Designing a minibinder against a Curtobacterium transcriptional regulator

A tryptophan near the beginning of the target chain marked one end of the binding site, which ran across a nonpolar patch to a cluster of arginines. The target was a lambda repressor-like predicted transcriptional regulator from Curtobacterium, and the binder was a helical protein of 94 residues.

Target sequence: MRWLRRVMWGGRYDDDDRRDQLERYIAACTELSRFLDLVGEASAEQARERADTAAQLVRNGWTRDDLRALGRPFRAPWPDGKARDAGAPGPRDVDDGDRLVAAVNDVALELRAIGR

Starting binder: SKEEAKELARELVNEVVREFAKEQGISLDDPEVEDMRLFVLMNMLDILEDEMEEEEEEEREYSLEELPRFLRRQIRPAIRLFLRLRRRFRRRRR

This is the structural model for those sequences.
Amino acid sequence: MRWLRRVMWGGRYDDDDRRDQLERYIAACTELSRFLDLVGEASAEQARERADTAAQLVRNGWTRDDLRALGRPFRAPWPDGKARDAGAPGPRDVDDGDRLVAAVNDVALELRAIGR
Amino acid sequence: SKEEAKELARELVNEVVREFAKEQGISLDDPEVEDMRLFVLMNMLDILEDEMEEEEEEEREYSLEELPRFLRRQIRPAIRLFLRLRRRFRRRRR
């Protein structure tokens, strides 16, 4: 209640914060795309598209709507632990994949956050 | 149903935030736990709204069994964001 209201009215990311977020997003999406290529997942193309979009925003500027659209969660293409325990196919190093997806989604959520 | 999806989000957020508080040794009566819960819930509902709009614009897809898995993967990141913003906001008050 107390500090949340202050964040909503006075706290926000400035342009340097947003540029840092976009650079981190590019790096995370690029690393995820390399992993997805290595394990043969077609979603590598989506990860590359996200990195390309973020790079364009760094160069050309962004709006709030641009950041929100970029900040949609990336969906892991492999099943969760329950499905893997049942023998469902998935990448050999699922824990590495989950870590890389989580890294992308941590930044995606920052991109969605609004100070005002 | 949209209302069922929102109720699921509330339940999952409550569950994961309670687990986090226990892991950190934080009393569930601590007002910061309620602040965390509300912040995380607002983010989950915002994400859920976008996902439902996308499903309406596309062909019908089966997603009800995958929704709990999807939401669970977003809640811990939202907790981390809450803590990061709290730390950042406190520093402005030196």

All structures and binding effects described here were computed, not measured. Each binder mutant was made from, and compared with, the best design so far, called the reference.

The first mutation, F70I, replaced a phenylalanine in the binder's third helix that lay against target Pro73 and Arg75. It was predicted to stabilize the complex and was kept. Ile70 touched the same residues, while binder Glu66 gained a salt bridge to target Arg75 and binder Gln74 a hydrogen bond to target Asn105. The smaller side chain may have let its neighbors settle closer.

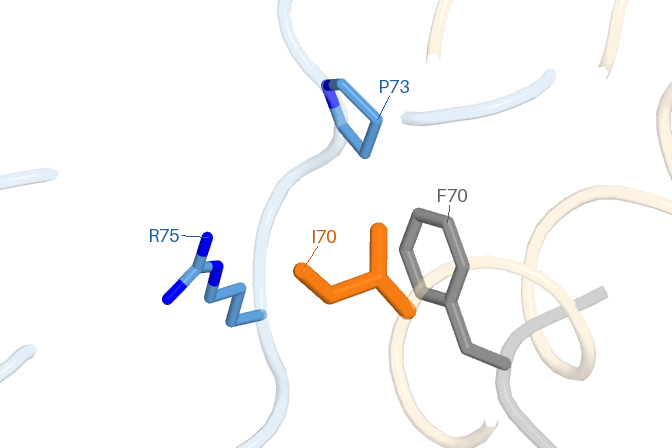
F70I is shown with the old side chain in gray, the new one in orange, and target Pro73 and Arg75 in blue. Throughout, dashed lines are the polar contacts of just the one model drawn; only those that persist from model to model count as bonds in the text.

In E55L+L85I+R86L, Glu55 had no steady partner, Leu85 touched target Val7, and Arg86 lay against target Trp3. This mutant was predicted to destabilize the complex and was dropped. Leu55 made no lasting contact, Ile85 kept target Val7 and added Ile114, and Leu86 still met the tryptophan, so the contacts did not explain the loss.

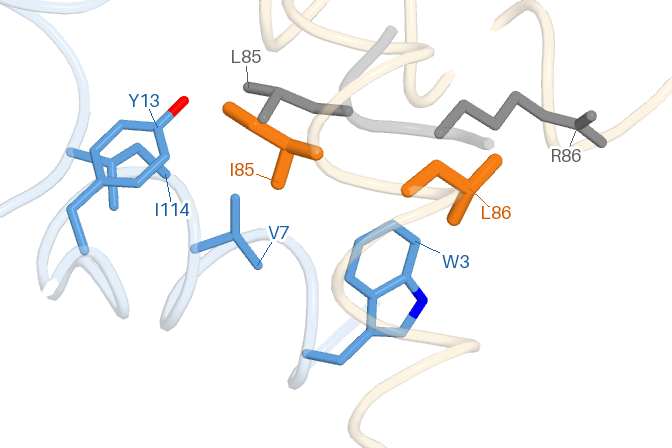
L85I and R86L are shown with target Trp3, Val7, Tyr13 and Ile114.

D35M+E51W+L81W+F82V altered two helices. Asp35 had touched target Leu4, Glu51 had paired with target Arg75, Leu81 had met target Leu109 and Glu110, and Phe82 had covered target Trp3 and Leu4. The combination was predicted to destabilize the complex greatly. No reliable binding arrangement emerged; crowding at position 81 or lost packing at 82 could have contributed.

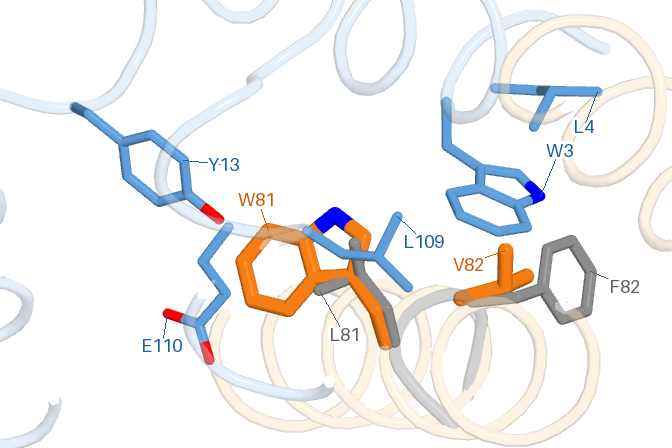
L81W and F82V are overlaid on the reference pose beside target Trp3, Leu4, Leu109 and Glu110.

Next came E19D+F39W+R72K+R86Y. Binder Glu19 had no steady partner, Phe39 touched target Leu4 and Val7, and binder Arg72 and Arg86 met target Lys82 and Trp3, respectively. The prediction was a destabilized complex. Trp39 reached target Leu4, Met8 and Ala113 and Tyr86 stayed on target Trp3, but Lys72 disengaged and binder Gln74 lost its hydrogen bond. The larger ring at 39 may have shifted the binder.

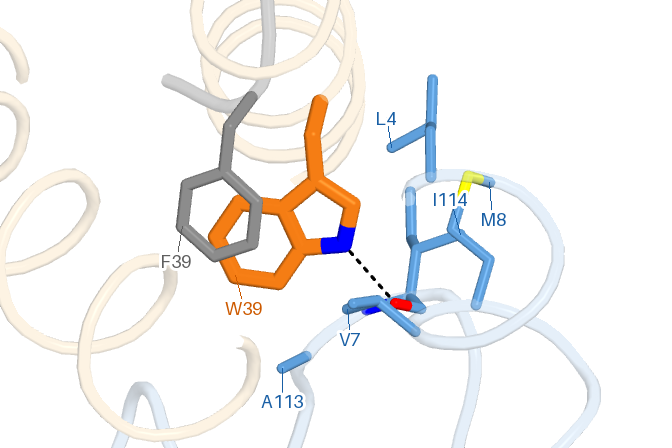
F39W is shown among target Leu4, Val7, Met8, Ala113 and Ile114.

E15D+R73L+P77F changed Glu15, which grazed target Lys82, and Pro77, which touched target Asp106. It also replaced Arg73, which paired with target Asp98 and hydrogen-bonded to the target backbone at Trp78 and Pro79. Strong destabilization was predicted. The binder could not be placed with confidence, perhaps partly because leucine cannot supply arginine's polar bonds.

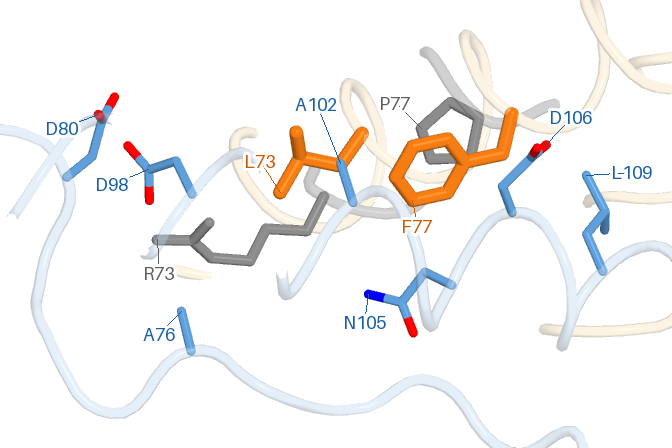
R73L and P77F are shown with target Ala76, Asp80, Asp98 and Asp106.

In D35N+I70Y, the old aspartate touched target Leu4, and the isoleucine touched target Pro73 and Arg75. The pair was predicted to destabilize the complex. Tyr70 kept those partners, but Asn35 lost contact and binder Gln74 lost its hydrogen bond. That bond had also been absent with Phe70, suggesting that a ring fitted poorly here, though D35N may have contributed.

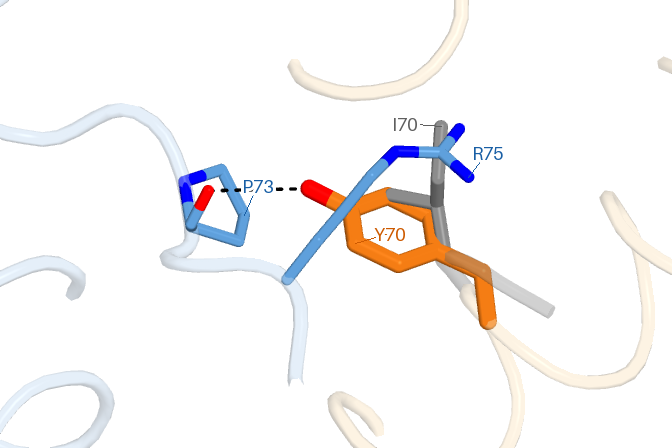
I70Y is shown beside target Pro73 and Arg75.

Q74W alone replaced the glutamine that touched target Pro73 and hydrogen-bonded to target Asn105. It was predicted to destabilize the complex severely, leaving the F70I design as the reference. The model gave no dependable placement. In these surroundings, the bulky indole probably could not make up for the polar contact it removed.

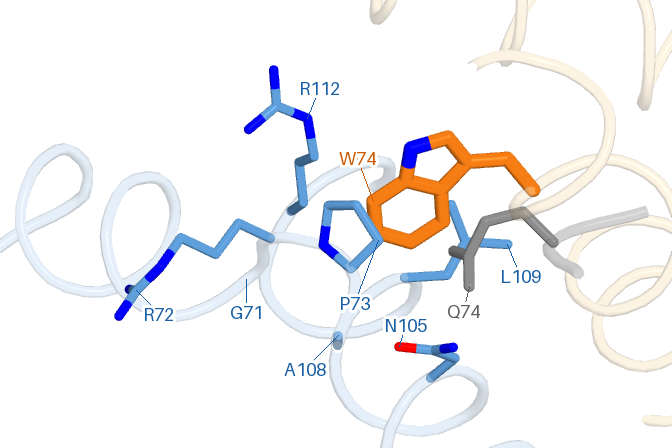
Q74W is shown with target Pro73, Asn105, Leu109 and Arg112.

In L38I+E51T+P77R+F89Y, Leu38 had brushed target Met1, Glu51 had paired with target Arg75, Pro77 had touched target Asp106, and Phe89 had rested on target Trp3. Predicted to stabilize the complex, this mutant became the reference. Arg77 formed a salt bridge with target Asp106 and lay along target Asn105 and Leu109. Ile38 met target Leu4, Tyr89 added target Arg6 and Val7, and Thr51 only grazed target Pro73. Elsewhere, binder Ile70 lost its contacts and binder Arg73 paired with target Asp80. Exchanging a helix-straining proline for a complementary charge plausibly helped, although that mutation was not tested alone.

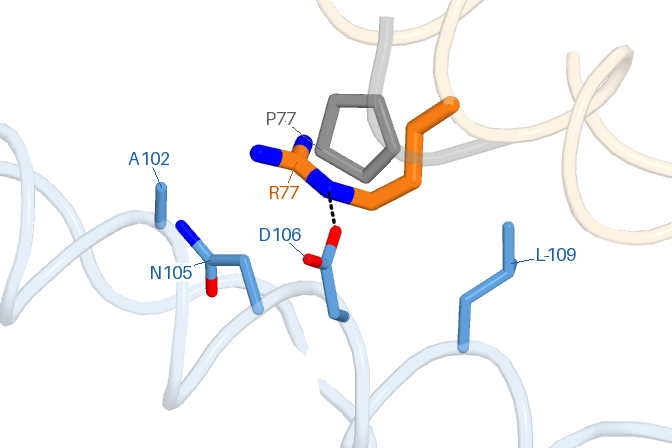
P77R is shown with target Ala102, Asn105, Asp106 and Leu109.

R73I+Q74W removed that salt bridge to target Asp80 and replaced Gln74, which by now only skimmed target Leu109. The pair was predicted to stabilize the complex and was carried forward. Ile73 had no steady partner, but Trp74 nestled against target Pro73, Asn105 and Leu109, a largely nonpolar surface suited to a broad ring. The same mutation had thus fared differently in two backgrounds. Either R73I or the previously retained mutations may have made room for it.

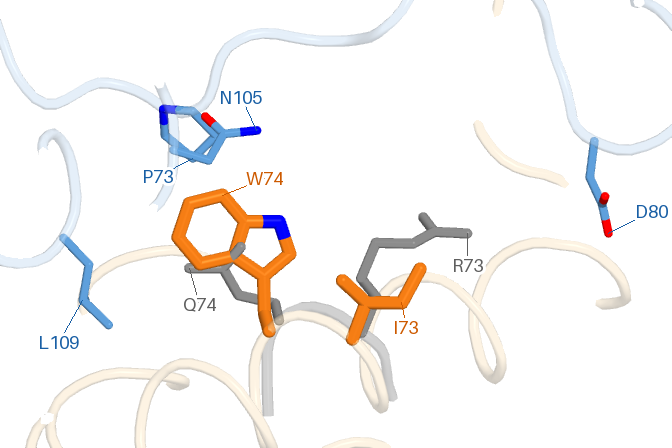
Q74W and R73I are shown with target Pro73, Asp80, Asn105 and Leu109.

R77F+L81Y+L85V+R92H replaced the arginines paired with target Asp106 and Asp17, along with Leu81 on target Leu109 and Glu110 and Leu85, now on target Tyr13. A large destabilization was predicted. No convincing complex was modelled, and the removal of salt bridges was one likely cause.

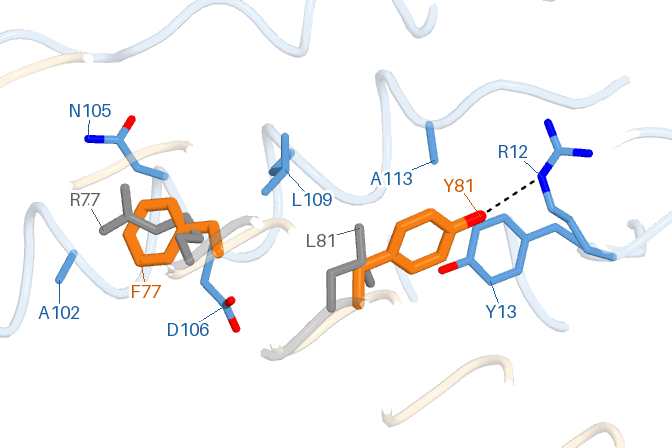
R77F and L81Y are shown with target Tyr13, Asn105, Asp106 and Leu109.

M42E+S63E+W74F+R77L changed Met42, which touched target Ile114, a loop serine without steady contacts, and Trp74 and Arg77, which shared target Asn105 and Leu109. This mutant was predicted to destabilize the complex greatly. Glu42 paired with target Arg5 and Glu63 stayed free, but Phe74 kept only target Pro73 and Leu77 only target Asn105. The new salt bridge apparently could not offset the lost hold on target Leu109 and Asp106.

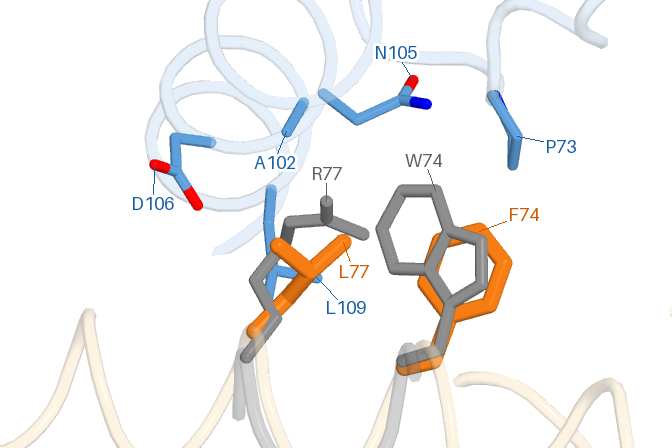
R77L and W74F are shown with target Pro73, Asn105, Asp106 and Leu109.

P31E+E54D+E55L lay in the binder's second helix, where Glu54 paired with target Arg72 and the other two residues lacked steady partners. It was predicted to stabilize the complex and became the reference. Glu31 touched target Met1, Asp54 kept the salt bridge, and Leu55 lay against target Arg75. Added packing or removal of a helical proline may have helped. E55L had made no steady contact in the earlier mutant, so its role seemed to depend on context.

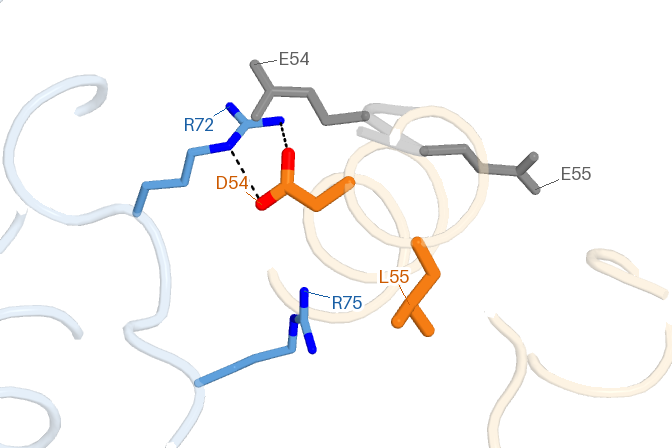
E54D and E55L are shown with target Arg72 and Arg75, the old binder overlaid on the new pose.

In F39H+R77N+L81F, Phe39 had touched target Leu4, Met8 and Ala113, Arg77 had paired with target Asp106, and Leu81 had met target Leu109 and Glu110. The complex was predicted to be strongly destabilized. Its geometry was uncertain, but a polar ring in a nonpolar patch, a lost charge and extra bulk were all possible causes.

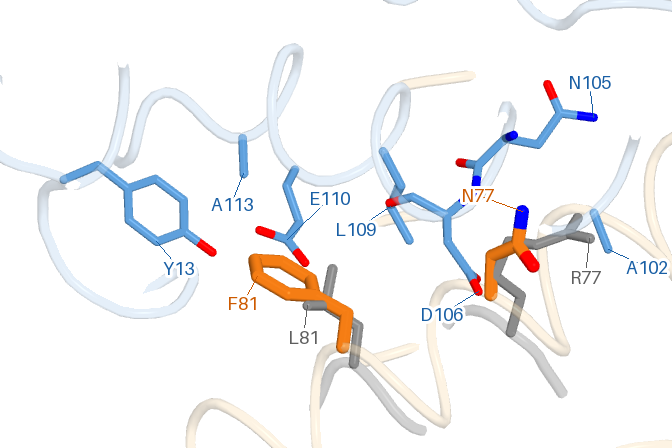
L81F and R77N are shown with target Asn105, Asp106, Leu109 and Glu110.

E32D shortened a second-helix glutamate that had no lasting target contact. Predicted stability was essentially unchanged, and the reference stayed. Asp32 also found no partner, consistent with a conservative swap that left the interface alone.

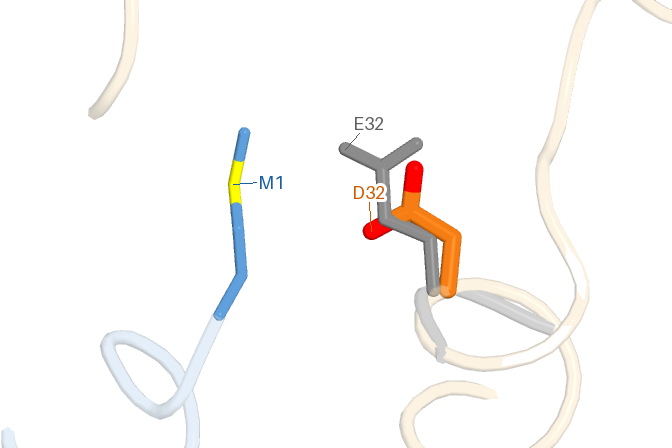
E32D is shown with target Met1.

E58W+E66Y+R86I replaced Glu58, paired with target Arg75, Glu66, beside target Asp80, and Arg86, on target Trp3. These mutations were predicted to destabilize the complex sharply. No trustworthy placement was found, though trading charged side chains for hydrophobic ones may have suited the polar rim poorly.

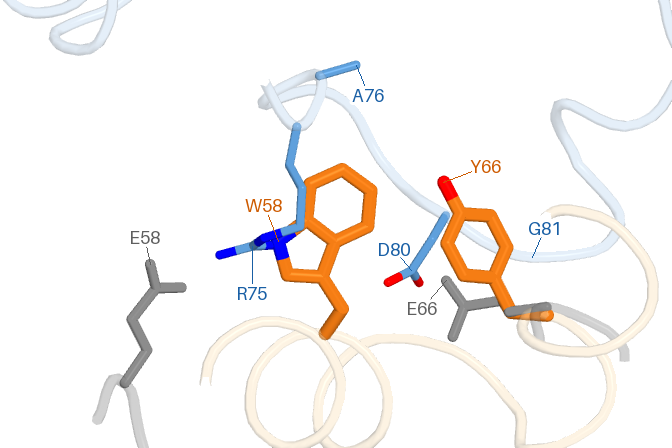
E58W and E66Y are overlaid on the reference pose beside target Arg75, Ala76, Asp80 and Gly81.

I26K+I47V+W74F+R77I altered a loop isoleucine with no steady partner, Ile47 on target Pro73, Leu109 and Arg112, and the Trp74 and Arg77 pair over target Asn105 and Leu109. Severe destabilization was predicted. The binder had no well-defined position, plausibly because smaller side chains thinned the central packing and removed the salt bridge to target Asp106.

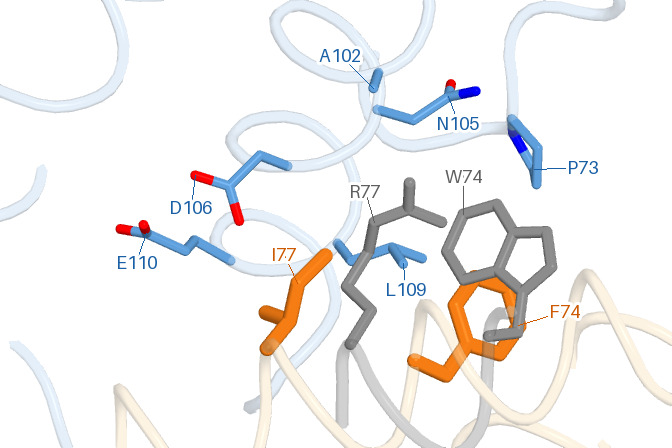
R77I and W74F are shown with target Pro73, Asn105, Asp106 and Leu109.

The best design overall carried P31E+L38I+E51T+E54D+E55L+F70I+R73I+Q74W+P77R+F89Y. Its complex was confidently modelled and was predicted to be far more stable than the starting one.

Final binder: SKEEAKELARELVNEVVREFAKEQGISLDDEEVEDMRIFVLMNMLDILEDTMEDLEEEEREYSLEELPRILRIWIRRAIRLFLRLRRRYRRRRR

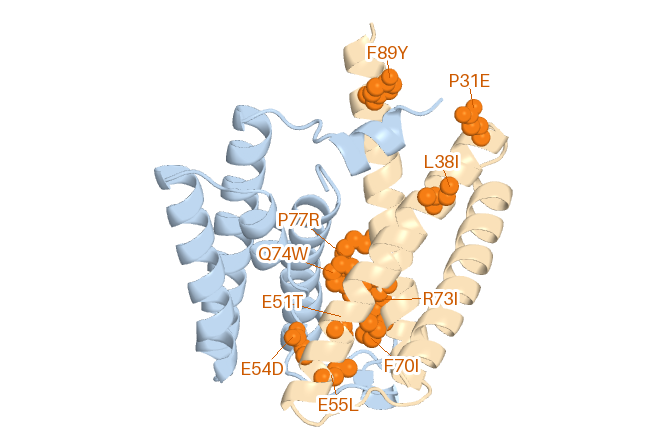
The final complex is shown with the target in pale blue, the binder in pale orange, and side chains that differ from the start as orange spheres.

The predictions favored a binder that surrounded target Leu109 with Ile47, Trp74, Leu81 and the long side chain of Arg77, whose charged tip paired with target Asp106. Nearby, they favored nonpolar Phe39 against target Leu4, Met8 and Ala113, with binder Arg86 and Tyr89 covering target Trp3. Opposite charges lined the rest: binder Asp46, Asp50, Glu53, Asp54 and Glu58 faced the cluster of target Arg68, Arg72, Arg75 and Arg112, while binder Arg80, Arg84, Arg88 and Arg92 faced target Asp106, Glu110 and Asp17.

The predictions disfavored replacing binder Arg77 with a neutral residue, shrinking an established Trp74, and putting aromatic rings at binder positions 70 or 81, although most of that evidence came from combined mutations. Tryptophan at 74 was favored only once other positions, including its neighbors 73 and 77, had also changed.